# Building an antibody against a phage protein, one variant at a time

The target is a terminal repeat-encoded protein from an unclassified member of Caudoviricetes, the tailed phages. The sequence may be a single domain of it.

Target: MNLIFERDDWSVDHEIIIKFKDGNFDWIDPLVSVHEDDGKLVVENERGHTYDYMLDDIEKYRIRVYSSEDIYDVEG

The binder is an antibody Fv, a paired VH and VL.

Starting design: VH: QVQLVQSGAEVKKPGSSVKVSCKASGGTFSDMELSWVRQAPGQGLEWMGGIIIEFDVKNYAQKFQGRVTITADESTSTAYMELSSLRSEDTAVYYCARDTPYTRLALDIWGQGTMVTVSS VL: DIQMTQSPSTLSASVGDRVTITCRASRDISKRLAWYQQKPGKAPKLLIYLASSLQSGVPSRFSGSGSGTEFTLTISSLQPDDFATYYCQQFLGFGDSTFGGGTKVEIK

Modelled complex:
């Protein structure tokens, strides 16, 4: 397992957008965690839902923060 | 600094389509996320849809799903909104606006607006 | 689909008054709310983002507050330039956005 994102400031929300190689996309928020495990990208939202995506199907993804102070992206 | 310049006013007949352009200057077009917002005369603002240009990802308000198409041409730094099957109720000013970089939580730069009049 | 209820629809005030405008979301939107000012014949202008963050170049008499479902825009001392229509907008990220119905602030 390779941790990509883990929420540590619960006053700030995050989202992920995932673009697939076939042209489709998915969008998940509010994020709790994102990690890689066994060839998959594993995404968990605030409601405890877990989404598994095959890394081989992903063209790119981006994690954004909702904050008035600073904003950054994490991309794969 | 970023500017959004829209195409000129149009008069259309019911049942036709309109395609409004939004040319961006200043900044990197592929990094932009744009929304289209309309305002009928004397009425409030209504979000129609948006595009994440880098991802070529579009989404539309339910009210316009099936009638609106949003596209972008990176070679000309221009986004487009096309609304089909026009009705008199579609008479409005149509705006393109940039979502704030890195947040998608506000529209910080607006085009000047394009008046579209639908009349028989 | 999130409903944004903005009140009042019209507000009469004098220069120097403290003005408060309210938006209520039909469900929890956290702090994902922006406020705009619009004058006749002009595009909207962003005032506040993330419920309470002041956009660059906006006078400090404007402030925003709230989280969850209840949000306010406050003008601490109304100036002649502030007579306009104000809109809130929820922005749950890409693909879901709604404006409130607007509040027209008129001279008393």
């Amino acid at each position: 397992m390779n941790l990509i994102f883990e929420r540590d400031d619960w006053s700030v929300d995050h989202e992920i957008i995932i673009k697939f190689k076939d042209g489709n996309f998915d969008w998940i928020d509010p994020l709790v965690s994102v990690h890689e495990d066994d060839g998959k990208l594993v995404v968990e939202n605030e409601r405890g839902h877990t989404y598994d995506y095959m890394l081989d199907d992903i063209e790119k993804y981006r994690i954004r923060v909702y904050s008035s102070e600073d904003i950054y992206d994490v991309e794969g | 600094q970023v500017q959004l310049v829209q195409s000129g006013a149009e008069v259309k007949k019911p049942g036709s389509s309109v395609k409004v352009s939004c040319k961006a200057s200043g900044g990197t077009f592929s990094d932009m996320e744009l929304s289209w917002v309309r305002q009928a005369p004397g009425q409030g603002l209504e979000w129609m849809g948006g595009i994440i240009i880098e991802f070529d990802v579009k989404n539309y308000a339910q009210k316009f799903q099936g009638r609106v198409t949003i596209t972008a041409d990176e070679s000309t730094s221009t986004a487009y909104m096309e609304l089909s099957s026009l009705r008199s109720e579609d008479t409005a000013v149509y705006y393109c606006a940039r979502d704030t970089p890195y947040t998608r939580l506000a529209l910080d730069i607006w085009g000047q607006g394009t008046m579209v009049t639908v009349s028989s | 689909d999130i409903q944004m209820t903005q009140s009042p629809s019209t507000l009469s005030a004098s220069v120097g008054d403290r003005v408060t405008i309210t938006c209520r979301a039909s469900r929890d939107i956290s702090k994902r709310l922006a406020w705009y000012q619009q004058k006749p014949g002009k595009a909207p202008k962003l005032l506040i983002y993330l419920a309470s963050s002041l956009q660059s170049g906006v006078p400090s008499r404007f402030s925003g507050s709230g989280s969850g479902t209840e949000f306010t825009l406050t003008i601490s001392s109304l100036q002649p330039d502030d007579f306009a229509t104000y809109y809130c907008q929820q922005f749950l990220g890409f693909g879901d956005s709604t404006f409130g119905g607007g509040t027209k602030v008129e001279i008393k």

Binder residues carry a prefix, H: or L:, for heavy or light chain; residues without one belong to the target. Numbers run sequentially along each chain. Every structure and every binding outcome here comes from a computer model, not from a lab measurement.

The site is mostly strand, with greasy residues (I17, F25, W27, Y66) set among basic ones (K19, K60, R62, R64) and acidic ones (E15, D73, E75). Nearby loops add D13, D29, S67 and S68. In the starting design, H:F55 covers I17 and its neighbors, H:E33 pairs with R62 and R64, H:R104 pairs with E15, and L:R32 pairs with D29. This is the first baseline.

## 1. Three changes in CDR-H3

Hey, H:Y102->A, H:R104->Y and H:L105->V together: good idea or bad idea for binding? H:Y102 grazes V65 and I71, H:R104 forms a salt bridge with E15 but sits near R62 and R64, and H:L105 rests against Y66.

Neither, really: predicted binding holds steady, and the baseline stays. H:Y104 now lies against R64 and I71, while the other two lose steady contact. The new aromatic contacts may offset the lost salt bridge.

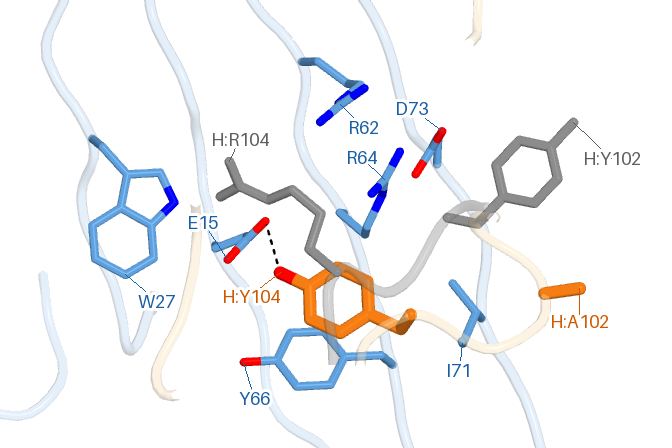
H:R104->Y and H:Y102->A near E15, W27, R62, R64, Y66, I71 and D73, with the old side chains gray, the new ones orange and the target's residues blue. Each close-up shows one of several predicted models, with close polar atoms joined by dashes; the text follows the consensus of the predictions, so the two can differ.

## 2. One change in each chain's CDR2

Would ordering H:F55->D with L:L50->H give me a better binder than I have now? H:F55 spreads over I17, K19, K60, Y61 and R62, and its backbone hydrogen-bonds to K19. L:L50 touches S67 and S68.

No, a worse binder is predicted, so the baseline stays. The model settles on no pose it trusts. A small, charged aspartate probably can't replace the phenylalanine's greasy surface beside I17 and Y61, though the light-chain mutation may contribute.

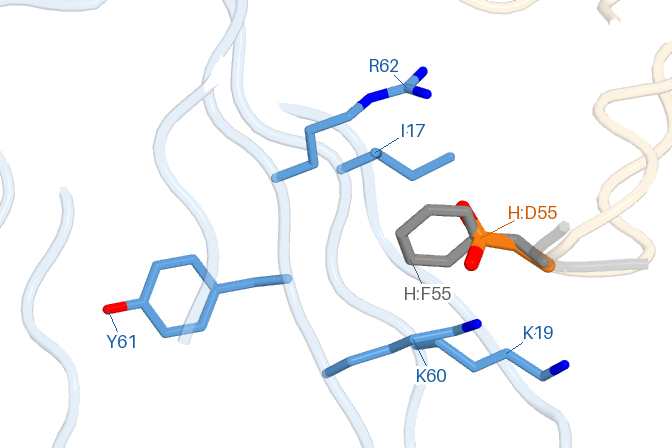
H:F55->D, laid onto the earlier design's pose, near I17, K19, K60, Y61 and R62.

## 3. CDR-H2 meets CDR-H3

Suppose someone swapped in H:I52->Q and H:R104->T. Would that be an upgrade for binding? H:I52 lightly touches I17 and R62; H:R104 has its salt bridge with E15.

No, a downgrade, by the model's reckoning, and the baseline is unchanged. Again there is no reliable pose to read. A polar glutamine beside I17 is one plausible problem, but the two mutations aren't separated.

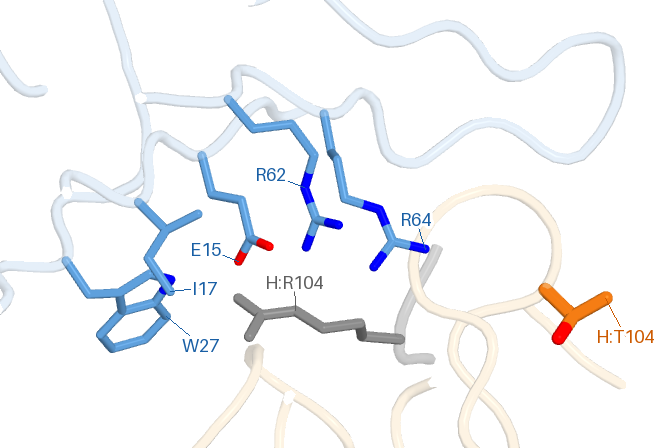
H:R104->T, laid onto the earlier design's pose, near E15, I17, W27, R62 and R64.

## 4. Three trims in the heavy chain

If H:E33->D, H:I52->V and H:F55->L were made, would you call the result a stronger or weaker binder? H:E33 pairs with R62 and R64, H:I52 skims I17 and R62, and H:F55 covers the I17 patch.

Stronger, the model predicts, and all three mutations carry forward. H:D33 keeps its salt bridge with R62, though it sits near E15, and H:L55 keeps most of the old packing and the backbone bond to K19. H:D56 also gains a salt bridge with K19. The smaller side chains may simply fit better; no single one can claim the credit.

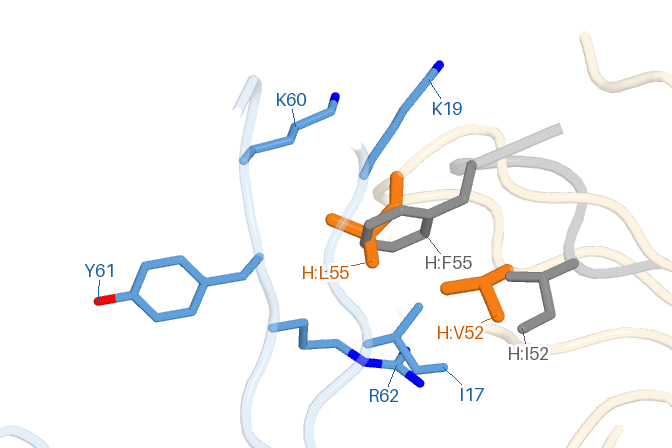
H:F55->L and H:I52->V near I17, K19, K60, Y61 and R62.

## 5. Three more in CDR-H2

Evaluate the effect of H:V52->Q, H:E54->D and H:V57->M on the affinity of the binder for the target. H:V52 lightly touches I17 and R62, H:E54 contacts R62 and bonds to K60 through its backbone, and H:V57 nestles against I17, K19 and F25.

Predicted affinity decreases, by a large margin, so the baseline holds. No dependable pose emerges. Glutamine at 52 again puts a polar group near I17, a likely contributor among three suspects.

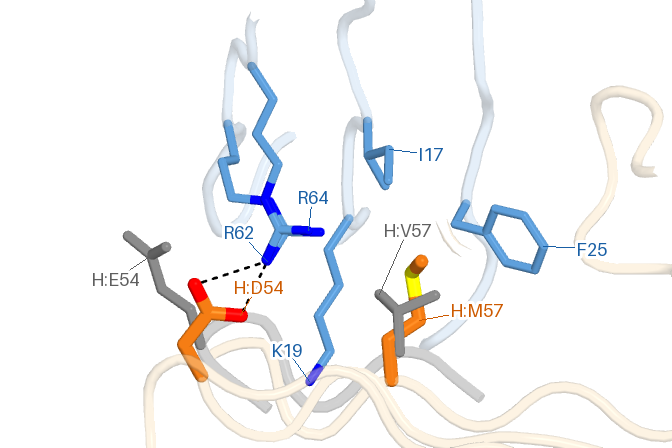
H:V57->M and H:E54->D near I17, K19, F25, R62 and R64.

## 6. Charge and size in the heavy-chain loops

Hey, H:L55->D, H:D56->Y and H:Y102->G: good idea or bad idea for binding? H:L55 covers I17, K60, Y61 and R62, H:D56 pairs with K19, and H:Y102 shares a backbone-to-backbone hydrogen bond with S67.

Bad idea; predicted binding drops sharply, and the baseline stays. The pose can't be trusted, so contacts offer no detail. Aspartate at 55 once more gives up greasy surface, and tyrosine at 56 gives up the charge facing K19.

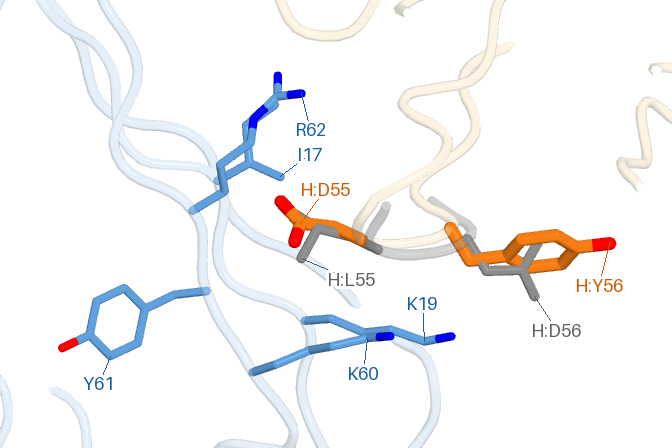
H:L55->D and H:D56->Y, laid onto the earlier design's pose, near I17, K19, K60, Y61 and R62.

## 7. A tryptophan and an arginine

Would ordering H:R104->W and L:Y49->R give me a better binder than I have now? H:R104 pairs with E15 and leans on W27 and Y66, with R62 close by. L:Y49, a framework residue, hydrogen-bonds to D70.

No, an equivalent binder is expected, and the baseline stays. The pose shifts: H:W104 hydrogen-bonds to E15 and rests on R62 and Y66, while L:R49 finds no steady partner. Tryptophan's broad aromatic surface may make up for the missing charge.

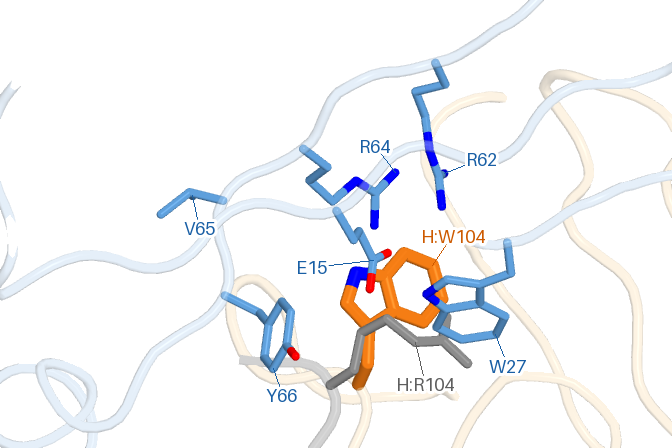
H:R104->W near E15, W27, R62, R64, V65 and Y66.

## 8. Three residues at the edge

Suppose someone swapped in H:T103->V, L:Y49->D and L:G93->L. Would that be an upgrade for binding? H:T103 brushes Y66, S67 and S68, L:Y49 hydrogen-bonds to D70, and L:G93 grazes W27 and D29.

No, more of a wash in the model's view; the baseline stays. H:V103 and L:L93 still make only light contact, and L:D49 makes none that lasts. The salt bridge between H:D56 and K19 also disappears, so the contacts alone don't explain the tie.

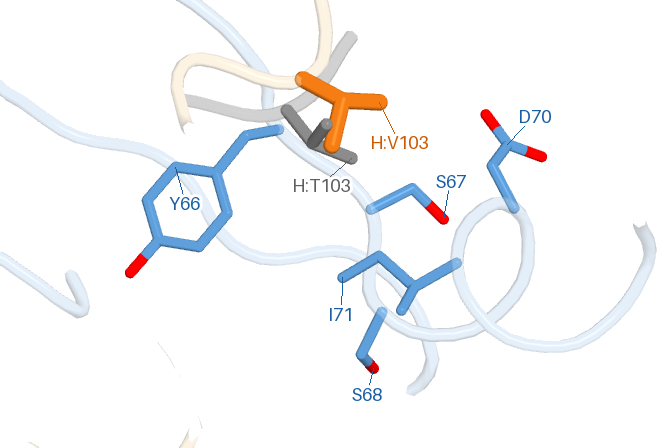
H:T103->V near Y66, S67, S68, D70 and I71.

## 9. One extra carbon, twice

If H:D33->E and H:V57->I were made, would you call the result a stronger or weaker binder? H:D33 pairs with R62 near E15, and H:V57 sits against I17, K19 and F25.

Weaker, according to the prediction, so the baseline is kept. There is no solid pose. Since neither mutation changes charge, the added bulk is the likelier trouble, at one position or both.

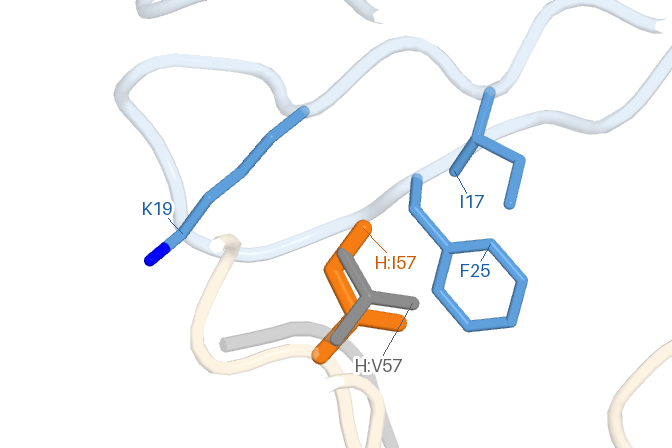
H:V57->I near I17, K19 and F25.

## 10. Three CDRs at once

Evaluate the effect of H:L55->S, H:Y102->W and L:L50->I on the affinity of the binder for the target. H:L55 covers the I17 patch, H:Y102 bonds to S67 through its backbone, and L:L50 touches S67.

Predicted affinity decreases, and by a lot; the baseline stays. The modelled complex is too uncertain to interpret. Serine is small and polar, so it probably leaves the greasy patch poorly covered, but the other two can't be cleared.

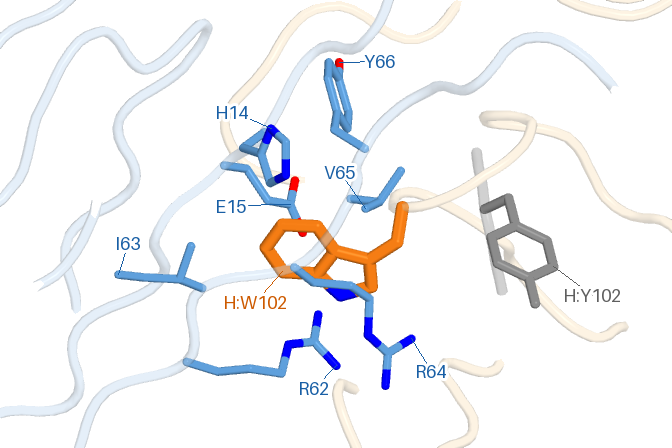
H:Y102->W, laid onto the earlier design's pose, near H14, E15, R62, I63, R64, V65 and Y66.

## 11. Trading polar groups for greasy ones

Hey, H:E54->W, H:Y102->F and H:T103->V: good idea or bad idea for binding? H:E54 contacts R62 and K60, H:Y102 bonds to S67 through its backbone, and H:T103 brushes Y66, S67 and S68.

Bad idea; binding is predicted to drop, and the baseline stays. The model again lacks a convincing pose. Variant 8 tolerated H:T103->V, which hints at the other two mutations without proving it.

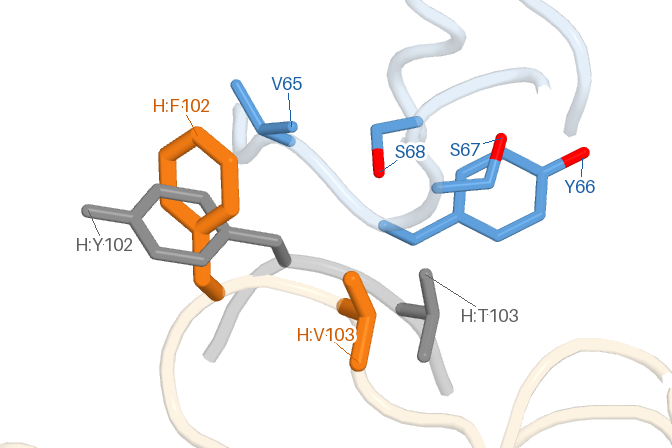
H:Y102->F and H:T103->V near V65, Y66, S67 and S68.

## 12. Neighbors in CDR-H3

Would ordering H:T103->S and H:R104->P give me a better binder than I have now? H:T103 brushes Y66, S67 and S68. H:R104 pairs with E15 and touches W27 and Y66, but lies near R62.

Yes, a better binder is predicted, and both mutations join the baseline. H:P104 rests on Y66, and H:S103 only grazes it. Removing a positive charge near R62 may outweigh losing the salt bridge with E15.

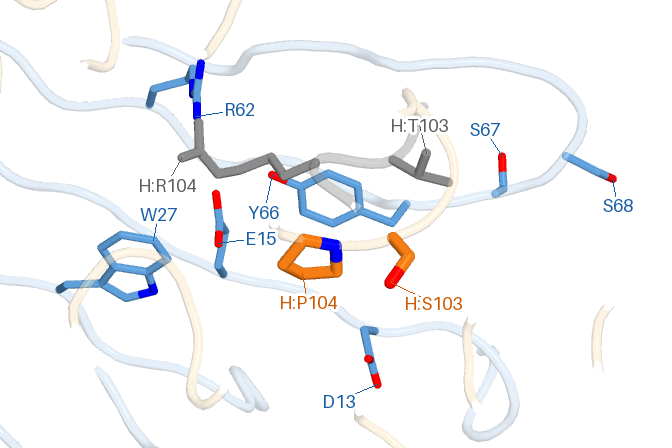
H:R104->P and H:T103->S near D13, E15, W27, R62, Y66, S67 and S68.

## 13. Two in CDR-H2, one in CDR-L3

Suppose someone swapped in H:E54->M, H:N59->Q and L:L92->E. Would that be an upgrade for binding? H:E54 bonds to K60 through its backbone, H:N59 sits against F25, and L:L92 grazes D29.

Yes, an upgrade, the model predicts, and all three carry forward. H:M54 keeps the backbone bond and adds contact with R62 and E75; H:Q59 reaches W27 as well as F25. L:E92 has no steady contact. Longer side chains in CDR-H2 may cover more of the target.

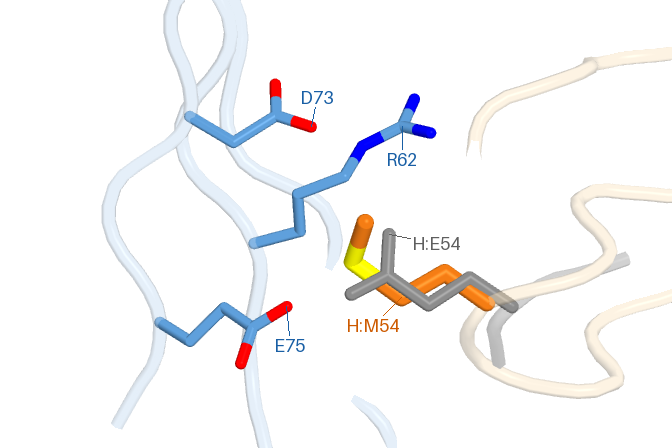
H:E54->M near R62, D73 and E75.

## 14. Charges removed from both chains

If H:D33->N, H:V52->L and L:R32->N were made, would you call the result a stronger or weaker binder? H:D33 pairs with R62 and R64, H:V52 rests on I17 and W27, and L:R32 pairs with D13 and D29.

Weaker, and far weaker by prediction; the baseline stays. No trustworthy pose survives. Two mutations erase charges that had opposite partners, a probable cause, though H:V52->L may add to it.

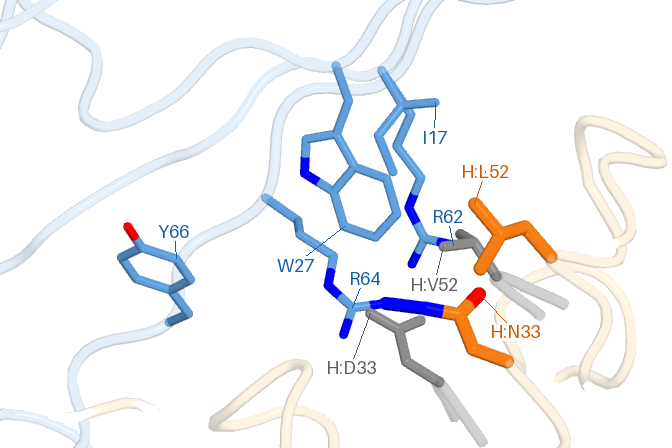
H:V52->L and H:D33->N near I17, W27, R62, R64 and Y66.

## 15. CDR-H1 and CDR-L3

Evaluate the effect of H:D31->S, L:F91->Q and L:F94->M on the affinity of the binder for the target. H:D31 bonds to R64 through its backbone but sits near D73, L:F91 has no steady contact, and L:F94 rests on W27.

Predicted affinity increases, and the three mutations enter the baseline. H:S31 keeps the backbone bond without the like charge near D73, a plausible benefit. L:M94 still covers W27, and L:Q91 still touches nothing steadily.

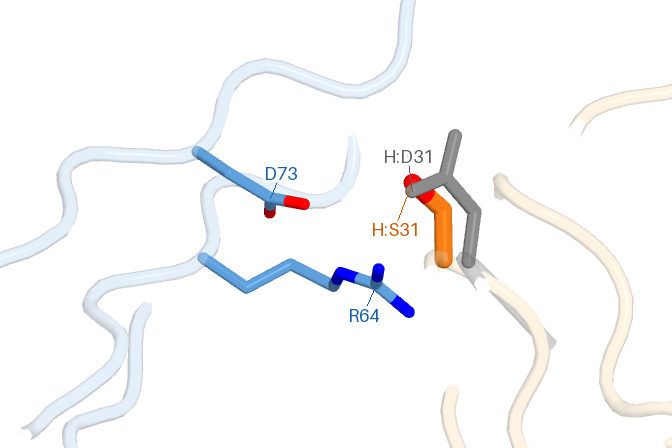
H:D31->S near R64 and D73.

## 16. Acids in the heavy chain

Hey, H:S31->D, H:M54->E and H:D99->E: good idea or bad idea for binding? H:S31 bonds to R64 through its backbone, H:M54 does the same with K60 while covering R62 and E75, and H:D99 has no steady contact.

Bad idea; predicted binding drops, and the baseline stays. Both backbone bonds vanish, and H:E54 ends up near D73, where like charges probably repel.

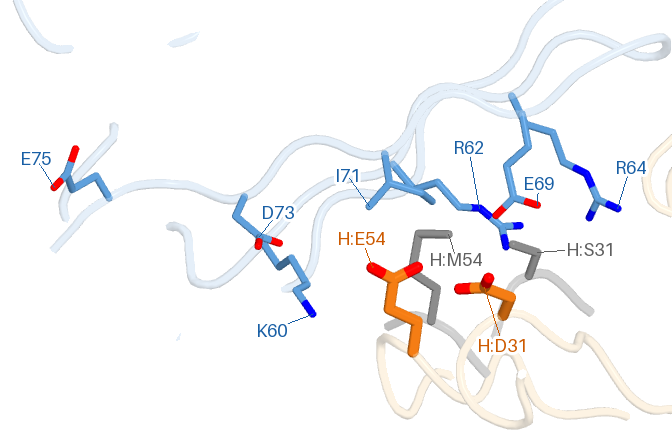
H:M54->E and H:S31->D near K60, R62, R64, E69, I71, D73 and E75.

## 17. The acids with a different partner

Would ordering H:S31->D, H:M54->E and H:Q59->N give me a better binder than I have now? The first two residues have the contacts just described, and H:Q59 sits against F25.

No, a much worse binder is predicted, so the baseline stays. This time both backbone bonds and the F25 contact survive, yet H:D31 sits near D73, and H:E54 near D73 and E75. Repulsion between acids is a reasonable suspect.

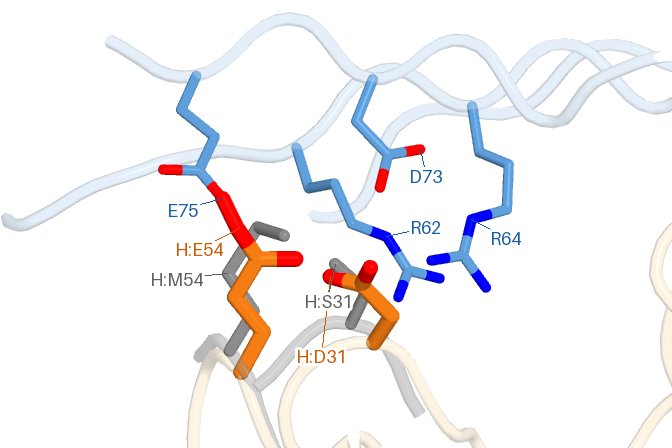
H:M54->E and H:S31->D near R62, R64, D73 and E75.

## 18. CDR-H3 and CDR-L1

Suppose someone swapped in H:Y102->H, H:S103->G and L:R32->F. Would that be an upgrade for binding? H:Y102 lies on S67 and S68, and its side chain hydrogen-bonds to the backbone of S68. H:S103 grazes Y66, and L:R32 pairs with D13 and D29.

No, a downgrade, the model says, and the baseline stands. H:H102 makes only glancing contact, and L:F32 has none that is steady. Losing a positive charge that faces two acids likely hurts.

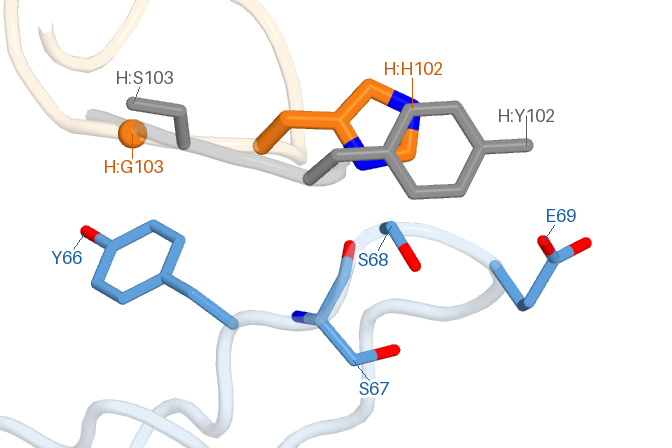
H:Y102->H and H:S103->G near Y66, S67, S68 and E69.

## The final design

The best design is the one from variant 15, predicted to bind far better than the start. The model is only moderately confident in its interface.

Final design: VH: QVQLVQSGAEVKKPGSSVKVSCKASGGTFSSMDLSWVRQAPGQGLEWMGGIVIMLDVKQYAQKFQGRVTITADESTSTAYMELSSLRSEDTAVYYCARDTPYSPLALDIWGQGTMVTVSS VL: DIQMTQSPSTLSASVGDRVTITCRASRDISKRLAWYQQKPGKAPKLLIYLASSLQSGVPSRFSGSGSGTEFTLTISSLQPDDFATYYCQQQEGMGDSTFGGGTKVEIK

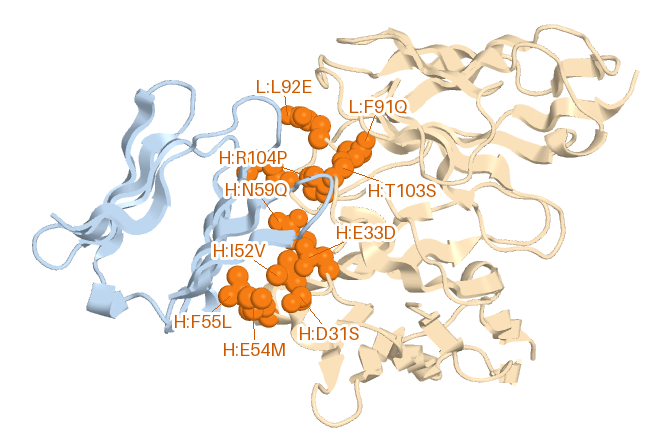
The whole final complex, with the target pale blue, the binder pale orange and the side chains that differ from the start shown as orange spheres.

## What this target wants from a binder

The predictions favor a heavy chain whose CDR-H2 lays a compact, greasy surface over I17 and its neighbors. At H:55, leucine fares well, while aspartate and serine appear only in losing variants. Valine suits H:52 and H:57: polar glutamine and bulkier leucine coincide with losses at 52, as do isoleucine and methionine at 57.

Charge needs matching. An acid at H:33 faces R62 and R64, with aspartate favored over glutamate, and an arginine at L:32 faces D13 and D29. Near D73 and E75, it seems wiser to avoid acids: serine at H:31 and methionine at H:54 belong to the best design, and the two variants that put acids back at both positions are predicted to be worse.

In CDR-H3, keeping tyrosine at H:102 looks prudent for S67 and S68, although alanine there was part of an early tie. Position H:104 is more forgiving, with proline in the best design. L:49 also seems tolerant. Most of these mutations were tested in company, so each preference is a lead to test alone, not a settled rule.